The target was a polymerase nucleotidyl transferase domain-containing protein from Synechococcales, possibly one domain of a longer chain.

Target sequence: MTAATLADWTTPRPYALPDLGPGIDGERREALELALQTMAADPTVQALVLFGSRATGTARPDSDLDLLVVERTPHLEGPAKVASWWRHFEPLKQLRLPVDLIVSGSADAARLAGSRWHVISEAARHGRVLVVRP

Starting design, a 70-residue minibinder: HKNIRSLNNLPVSTLEALAERLGVKAGNSDVGRARIVTLADGKEYWLVVMWDEDEDRFEAYLEPVNPEQQ

A model of the two together, with the target as the first chain:
């Protein structure tokens, strides 16, 4: 078993959705699954990573949905990052839950995964990788 | 985007207050947070707050939750 220091969002793995904790059931779970599948099908996406309380098993029913989208582009900055953020947020609107969405380029995410001070490092240390595309 | 309303003409202190409420920190341009708020018209909106590293400021936006009622 490789070390559990950082999540691996570079080795391809098929989509899988873990138990998301309270407040994500029935119609809301169906909407979330459809949203995540839509996001995973977006050709710009390399990986989706669930993080925060829903990844660590400490969520309350009203807890945020915390997601990291790693894009295939190595560097995502400025207006392109903002446009990408809105594009990935669109499928999530039907959930009616608070959303904490992070969008990053693949090289940017790899660089920041080891940082003690960046939120991407929380996704790397405590996140659950949902999918990594080939 | 069609339905997104910018709040960026508001005072900086107002944008900072929105960012504080949503937990968005200055300098962290990778993160956007969204939550549903009800405004005085009784309608629900997605309030989105993020840090814009190009403009070195918080930005905020509203989008109706139910666009069919626009």
């Amino acid at each position: 078993m490789t070390a559990a220091t950082l999540a691996d969002w570079t080795t391809p793995r098929p989509y899988a959705l873990p138990d998301l904790g309270p407040g994500i059931d029935g119609e809301r779970r169906e909407a979330l699954e459809l949203a995540l599948q839509t996001m995973a099908a977006d050709p710009t996406v390399q990986a989706l990573v669930l993080f925060g309380s829903r990844a660590t098993g400490t969520a309350r029913p009203d807890s945020d949905l915390d997601l990291l989208v790693v894009e295939r582009t190595p560097h995502l900055e400025g207006p392109a990052k903002v446009a990408s953020w809105w594009r990935h947020f669109e499928p999530l609107k039907q959930l009616r839950l608070p959303v904490d969405l992070i969008v990053s380029g693949s090289a940017d995410a790899a660089r920041l995964a080891g940082s003690r001070w960046h939120v991407i490092s929380e996704a790397a240390r405590h996140g659950r990788v949902l999918v990594v595309r080939p | 985007h069609k339905n997104i309303r910018s709040l960026n003409n508001l005072p900086v202190s107002t944008l900072e207050a929105l960012a504080e409420r949503l937990g968005v920190k200055a300098g962290n341009s990778d993160v956007g947070r969204a939550r549903i708020v009800t405004l005085a018209d009784g309608k629900e909106y997605w309030l989105v707050v993020m840090w814009d590293e190009d403009e070195d400021r918080f930005e905020a936006y509203l989008e109706p939750v139910n666009p069919e009622q626009q």

The site on the target combined a strand, Val99 to Val103, with a helical face bearing Trp85, Trp86 and Phe89. Around these lay the target's charged Lys81, Glu90, Lys93 and Arg96. The binder's first strand paired with the target strand, while its second and third strands covered the helix. All structures and binding effects here were predicted by computation, and none was measured.

The first mutant carried tryptophan in place of Val48, a residue of the binder's second strand that rested against target Trp85 and Trp86. Predicted binding deteriorated sharply relative to the baseline, at this point the starting design. No reliable bound arrangement emerged, which suggested that an indole ring was too large to fit beside the target's own tryptophans.

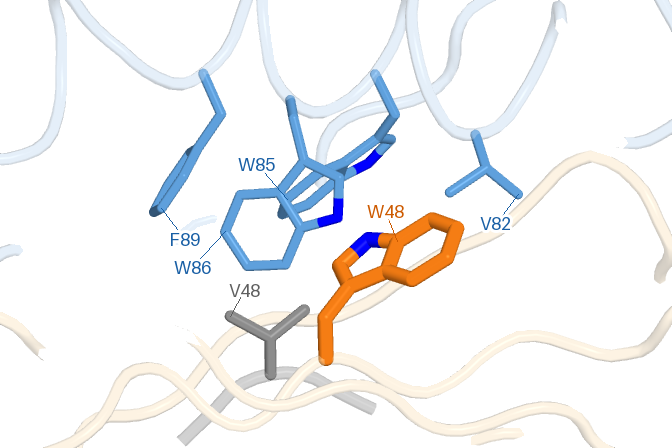
Tryptophan in place of binder Val48 near target Val82, Trp85, Trp86 and Phe89, with the old side chain gray, the new one orange and target residues blue. Dashes in these pictures mark polar contacts in a single prediction; the text counts only contacts that most of the models share.

Leucine in place of Glu44 changed a second-strand residue that formed a salt bridge with target Arg96. The model indicated impaired binding. Leucine only grazed the arginine, and the lost charge pairing was the likely cost.

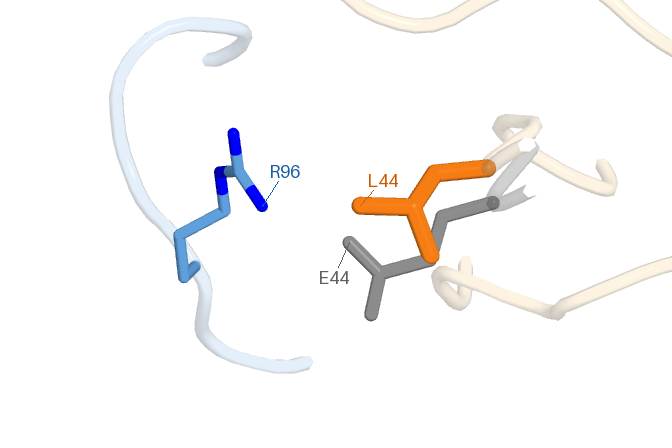
Leucine in place of binder Glu44, beside target Arg96.

On the binder's third strand, Tyr61 lay against target Trp86. For leucine in place of Tyr61, the computed call was that binding was far down. Leucine still touched Trp86, so contact alone was not enough. A broad aromatic ring probably covered the indole better than a small branched side chain could.

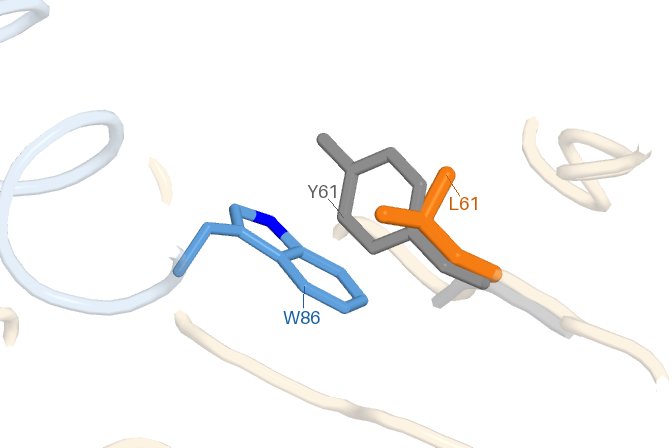
Leucine in place of binder Tyr61, beside target Trp86.

Proline in place of Val48 returned to the contact with target Trp85 and Trp86. This mutant was expected to bind less avidly than the baseline. Proline reached both tryptophans, but it lacks a backbone NH and suits strands poorly, so it may have strained the binder's sheet.

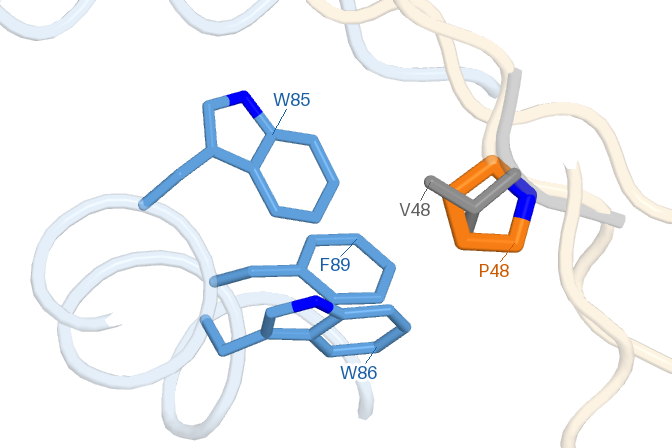
Proline in place of binder Val48, with target Trp85, Trp86 and Phe89.

Gly32, in the binder's first strand, was hydrogen-bonded backbone to backbone with target Leu101. With leucine in place of Gly32, the design was predicted to come out behind the baseline. The bond to Leu101 survived, and leucine added packing and a backbone hydrogen bond with target Trp85. However, binder Met50 lost Trp85, and binder Asp30 lost its backbone bond to target Val103. The added side chain seemed to displace its neighbors.

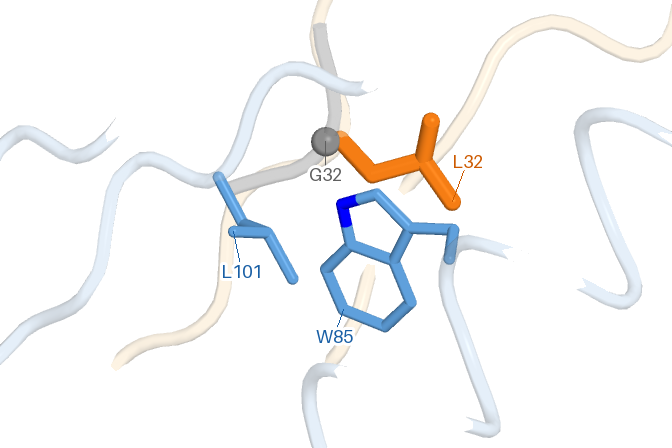
Leucine in place of binder Gly32, with target Trp85 and Leu101.

Tryptophan in place of Tyr61 altered the ring that lay on target Trp86. Modelled recognition of the target was better, and this mutant became the baseline. The new ring kept Trp86 and extended to target Val82. Elsewhere, binder Val31 gained contact with target Val119, while binder Trp46 lost target Leu97. Taken with the leucine result, this suggested that the position rewarded a large, flat surface against the helix.

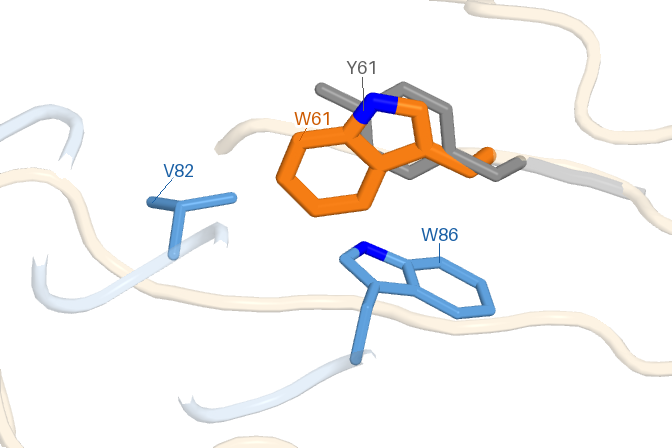
Tryptophan in place of binder Tyr61, with target Val82 and Trp86.

Glutamate in place of Lys25 reversed a charge in a binder loop, at a residue with no lasting target contact. Predicted binding remained comparable, and the edit was not kept. Glutamate also stayed clear of the target. A hydrogen bond from binder Ser29 to target Lys81 and a salt bridge from binder Arg35 to target Asp100 appeared, without evident benefit.

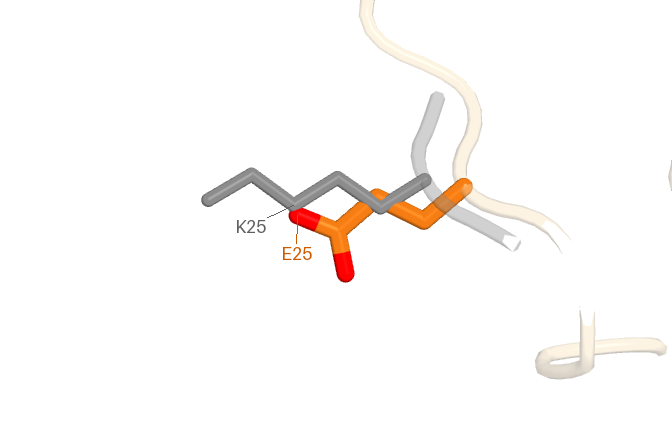
Glutamate in place of binder Lys25, with no target residue near enough to draw.

Near the binder's N terminus, the loop residue Ile4 leaned on target Trp86. For valine in place of Ile4, the model gave essentially unaltered binding, and isoleucine stayed. Valine made the same contact, so the extra carbon apparently mattered little.

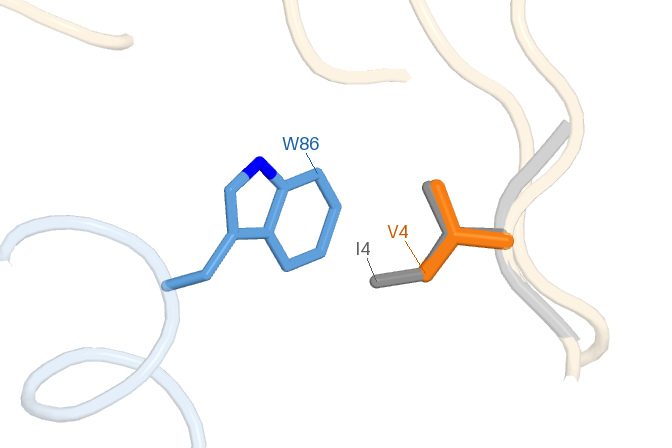
Valine in place of binder Ile4, beside target Trp86.

Isoleucine in place of Val48 added one carbon to the binder side chain facing target Trp85 and Trp86. The computed call was that binding was down. Isoleucine kept both tryptophans and reached target Phe89, and binder Ser29, Trp46 and Glu63 picked up contacts with target Lys81, Leu97 and Lys93, respectively. Yet binder Trp61 lost target Val82. Even a little extra bulk may have shifted how the sheet sat on the helix.

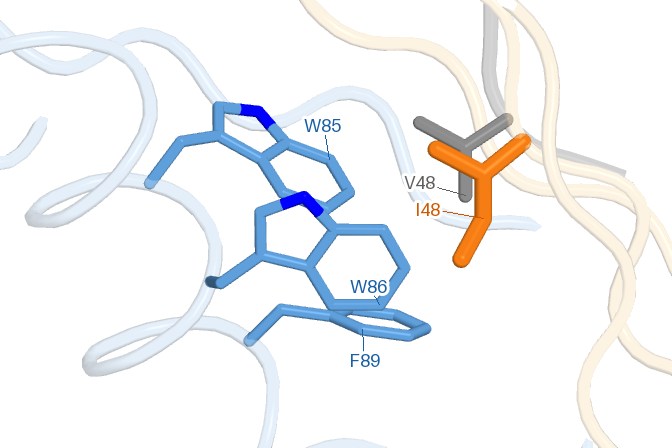
Isoleucine in place of binder Val48, with target Trp85, Trp86 and Phe89.

The binder's loop residue Asp30 formed a salt bridge with target Lys81, and both touched and hydrogen-bonded to target His118. The mutant with leucine in place of Asp30 was expected to bind about as avidly as the baseline, and was not adopted. Leucine nestled against target Lys81, His118 and Ile120, and its backbone bonded to that of target Val103. These gains plausibly offset the lost polar interactions.

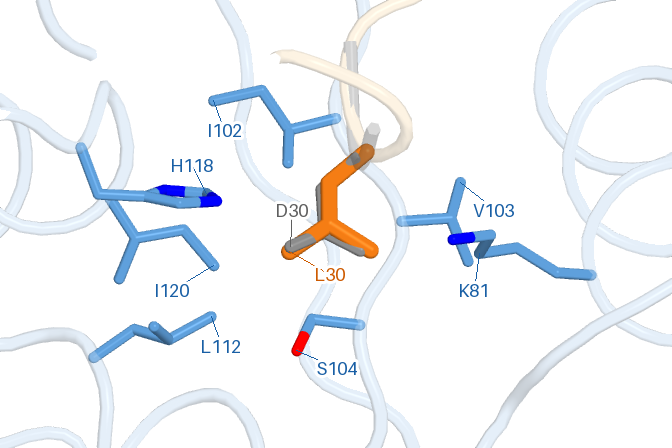
Leucine in place of binder Asp30, among target residues including Lys81, Val103, His118 and Ile120.

Glu63, on the binder's third strand, paired with target Lys93 but also sat near the like charge of target Glu90. Tryptophan in place of Glu63 was predicted to finish behind the baseline. The ring spread over target Trp86, Phe89, Glu90 and Lys93, and binder Ser29, Arg35 and Trp46 gained polar contacts. The salt bridge may have been worth more than all of this, or covering charged groups with a ring may have been costly.

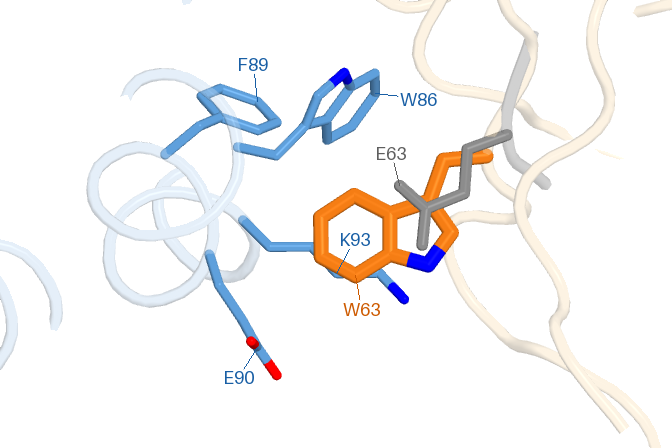
Tryptophan in place of binder Glu63, with target Trp86, Phe89, Glu90 and Lys93.

In the binder's first strand, Ala34 touched target Phe89 and shared backbone hydrogen bonding with target Val99. In the variant with methionine in place of Ala34, modelled recognition was much poorer. The binder could not be placed with confidence. The space between the paired strands and the helix was probably too tight for a long side chain.

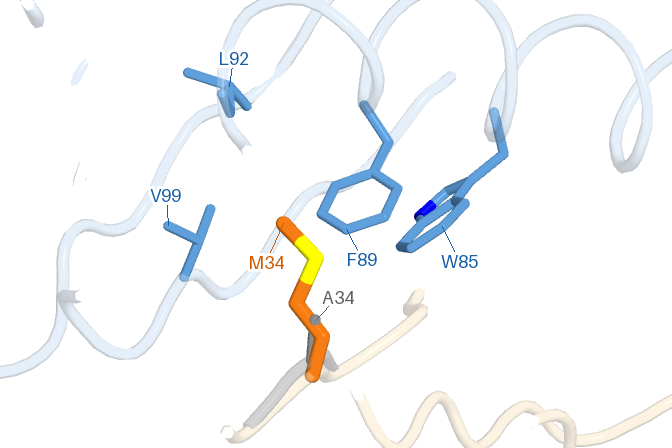
Methionine in place of binder Ala34, with target Trp85, Phe89, Leu92 and Val99.

The neighboring binder residue, Arg33, lay against target Asp100 and in the baseline formed salt bridges with both it and target Asp64. After lysine was put in place of Arg33, predicted binding improved, and this mutant became the baseline, with Trp61 retained. Lysine kept the packing and salt bridge with Asp100 but no longer bridged to Asp64. The contacts did not explain the gain.

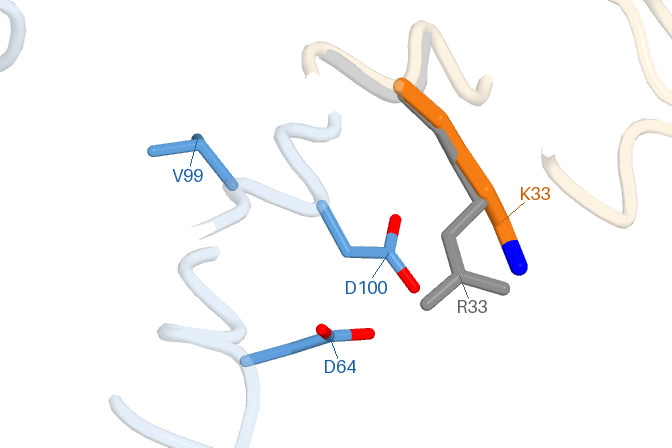
Lysine in place of binder Arg33, with target Asp64, Val99 and Asp100.

Glutamine in place of Ala34 put a polar side chain where the binder met target Phe89 and Val99. The model indicated severely impaired binding. As with methionine, no dependable complex was found. Since a polar and a nonpolar side chain had fared alike, size was the likelier cause.

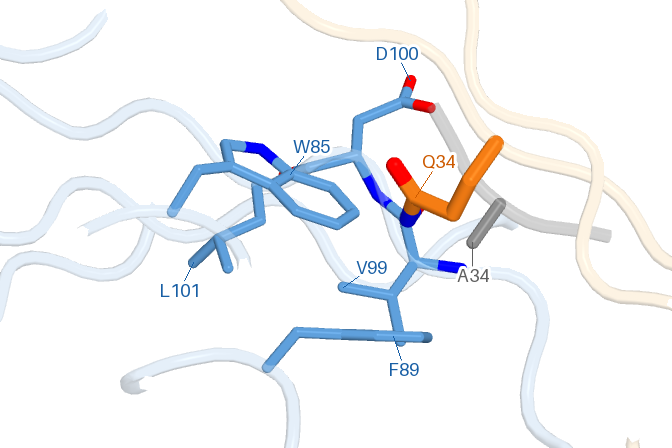
Glutamine in place of binder Ala34, with target Trp85, Phe89 and Val99 to Leu101.

Aspartate in place of Lys33 reversed the binder charge that paired with target Asp100. The computed call was that binding was down. The new carboxylate sat close to target Asp64 and Asp100, and binder Asp30 lost its hydrogen bond to target His118. Exchanging attraction for repulsion at this acidic patch was the probable reason.

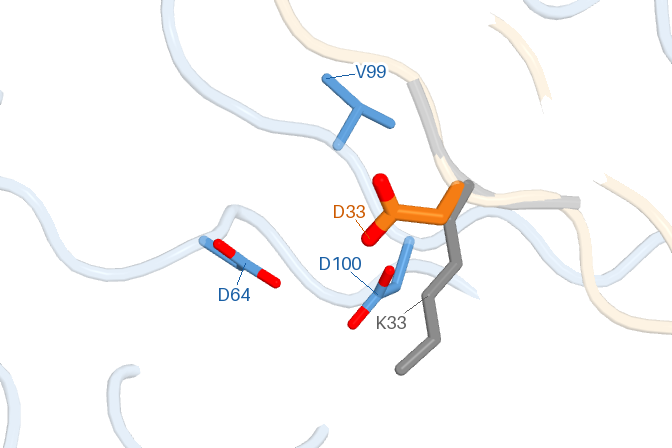
Aspartate in place of binder Lys33, with target Asp64, Val99 and Asp100.

The binder's loop residue Asn28 only brushed target His118 and Val119. With aspartate in place of Asn28, the mutant was expected to bind much as the baseline did, and asparagine stayed. Aspartate held no persistent contact, suggesting that the original light touch had contributed little.

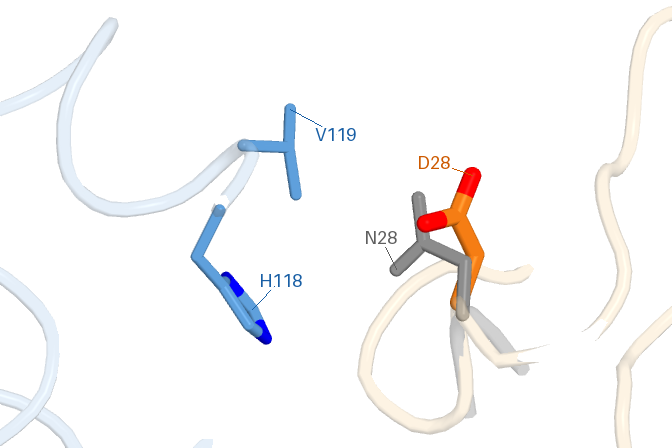
Aspartate in place of binder Asn28, near target His118 and Val119.

Asparagine in place of Ala34 tried a shorter amide at the contact with target Phe89 and Val99. It was predicted to land far behind the baseline. Asparagine touched both residues and hydrogen-bonded to the Val99 backbone, but the backbone-to-backbone pairing there was gone. Even this side chain appeared too large to leave the strands properly joined.

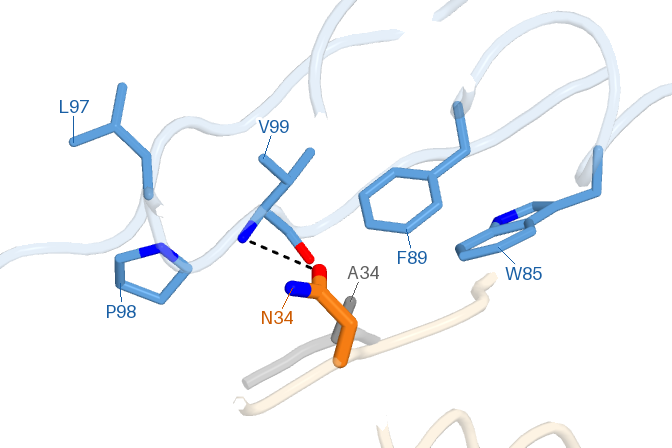
Asparagine in place of binder Ala34, with target Trp85, Phe89 and Leu97 to Val99.

Lysine in place of Glu55 reversed the charge of a binder loop residue that did not regularly meet the target. Modelled recognition was intact, with no gain to carry forward. Lysine found no partner either, consistent with a position outside the interface.

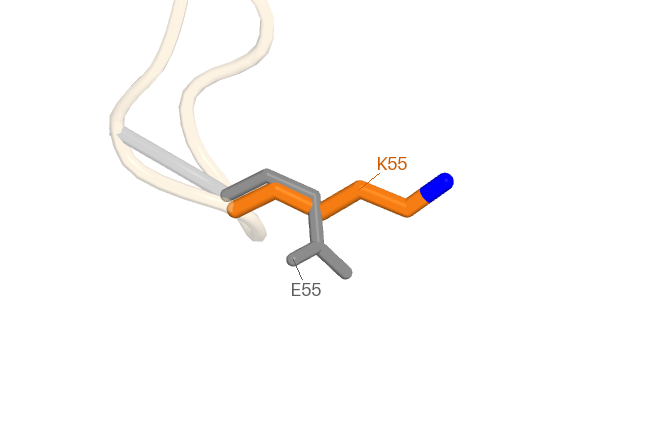
Lysine in place of binder Glu55, with no target residue near enough to draw.

Aspartate in place of Glu53 shortened another binder loop residue with no stable target contact in the baseline. Predicted binding remained comparable, and the edit was left out. Aspartate preserved the charge and likewise did not engage the target, so little had changed.

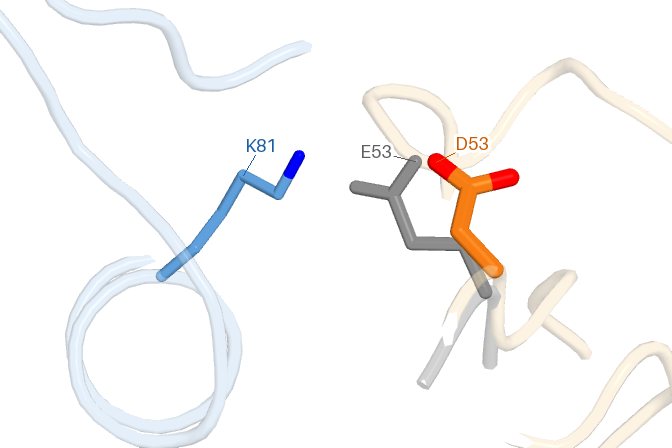
Aspartate in place of binder Glu53, near target Lys81.

The best design overall carried tryptophan in place of Tyr61 and lysine in place of Arg33. It was predicted to bind far better than the starting design, through a confidently modelled interface.

Final sequence: HKNIRSLNNLPVSTLEALAERLGVKAGNSDVGKARIVTLADGKEYWLVVMWDEDEDRFEAWLEPVNPEQQ

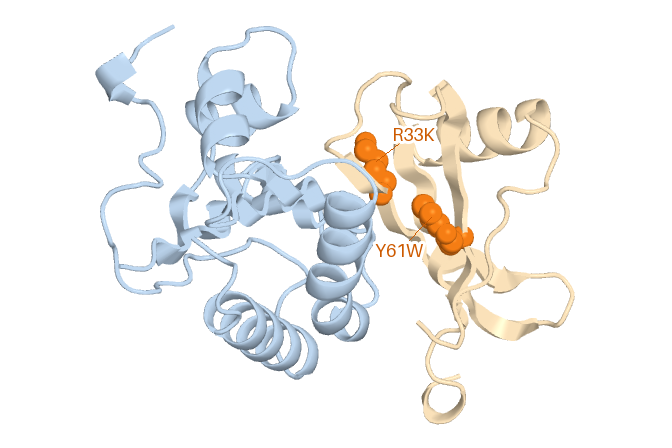
The whole final complex, with the target pale blue, the binder pale orange and the side chains that differ from the start as orange spheres.

The predictions favored a binder that paired its backbone with target Val99 and Leu101 and kept small residues there, namely glycine at binder position 32 and alanine at 34. Over the helix, they favored a compact valine at binder position 48, against target Trp85 and Trp86, and a large aromatic at 61, ideally tryptophan reaching target Val82 and Trp86. Binder Val31, Ile36, Trp46 and Met50 supplied further packing, though they were never varied.

Around this core, the predictions favored complementary charges: lysine at binder position 33 for target Asp100, and glutamates at 44 and 63 for target Arg96 and Lys93. Binder position 30 accepted aspartate or leucine, position 4 accepted isoleucine or valine, and the loop edits at 25, 28, 53 and 55 made little difference. The changes to avoid in the binder were added bulk at 32, 34 or 48, proline at 48, a smaller aliphatic residue at 61, an acid at 33, and hydrophobic replacements for the glutamates at 44 and 63, even when these made additional contacts.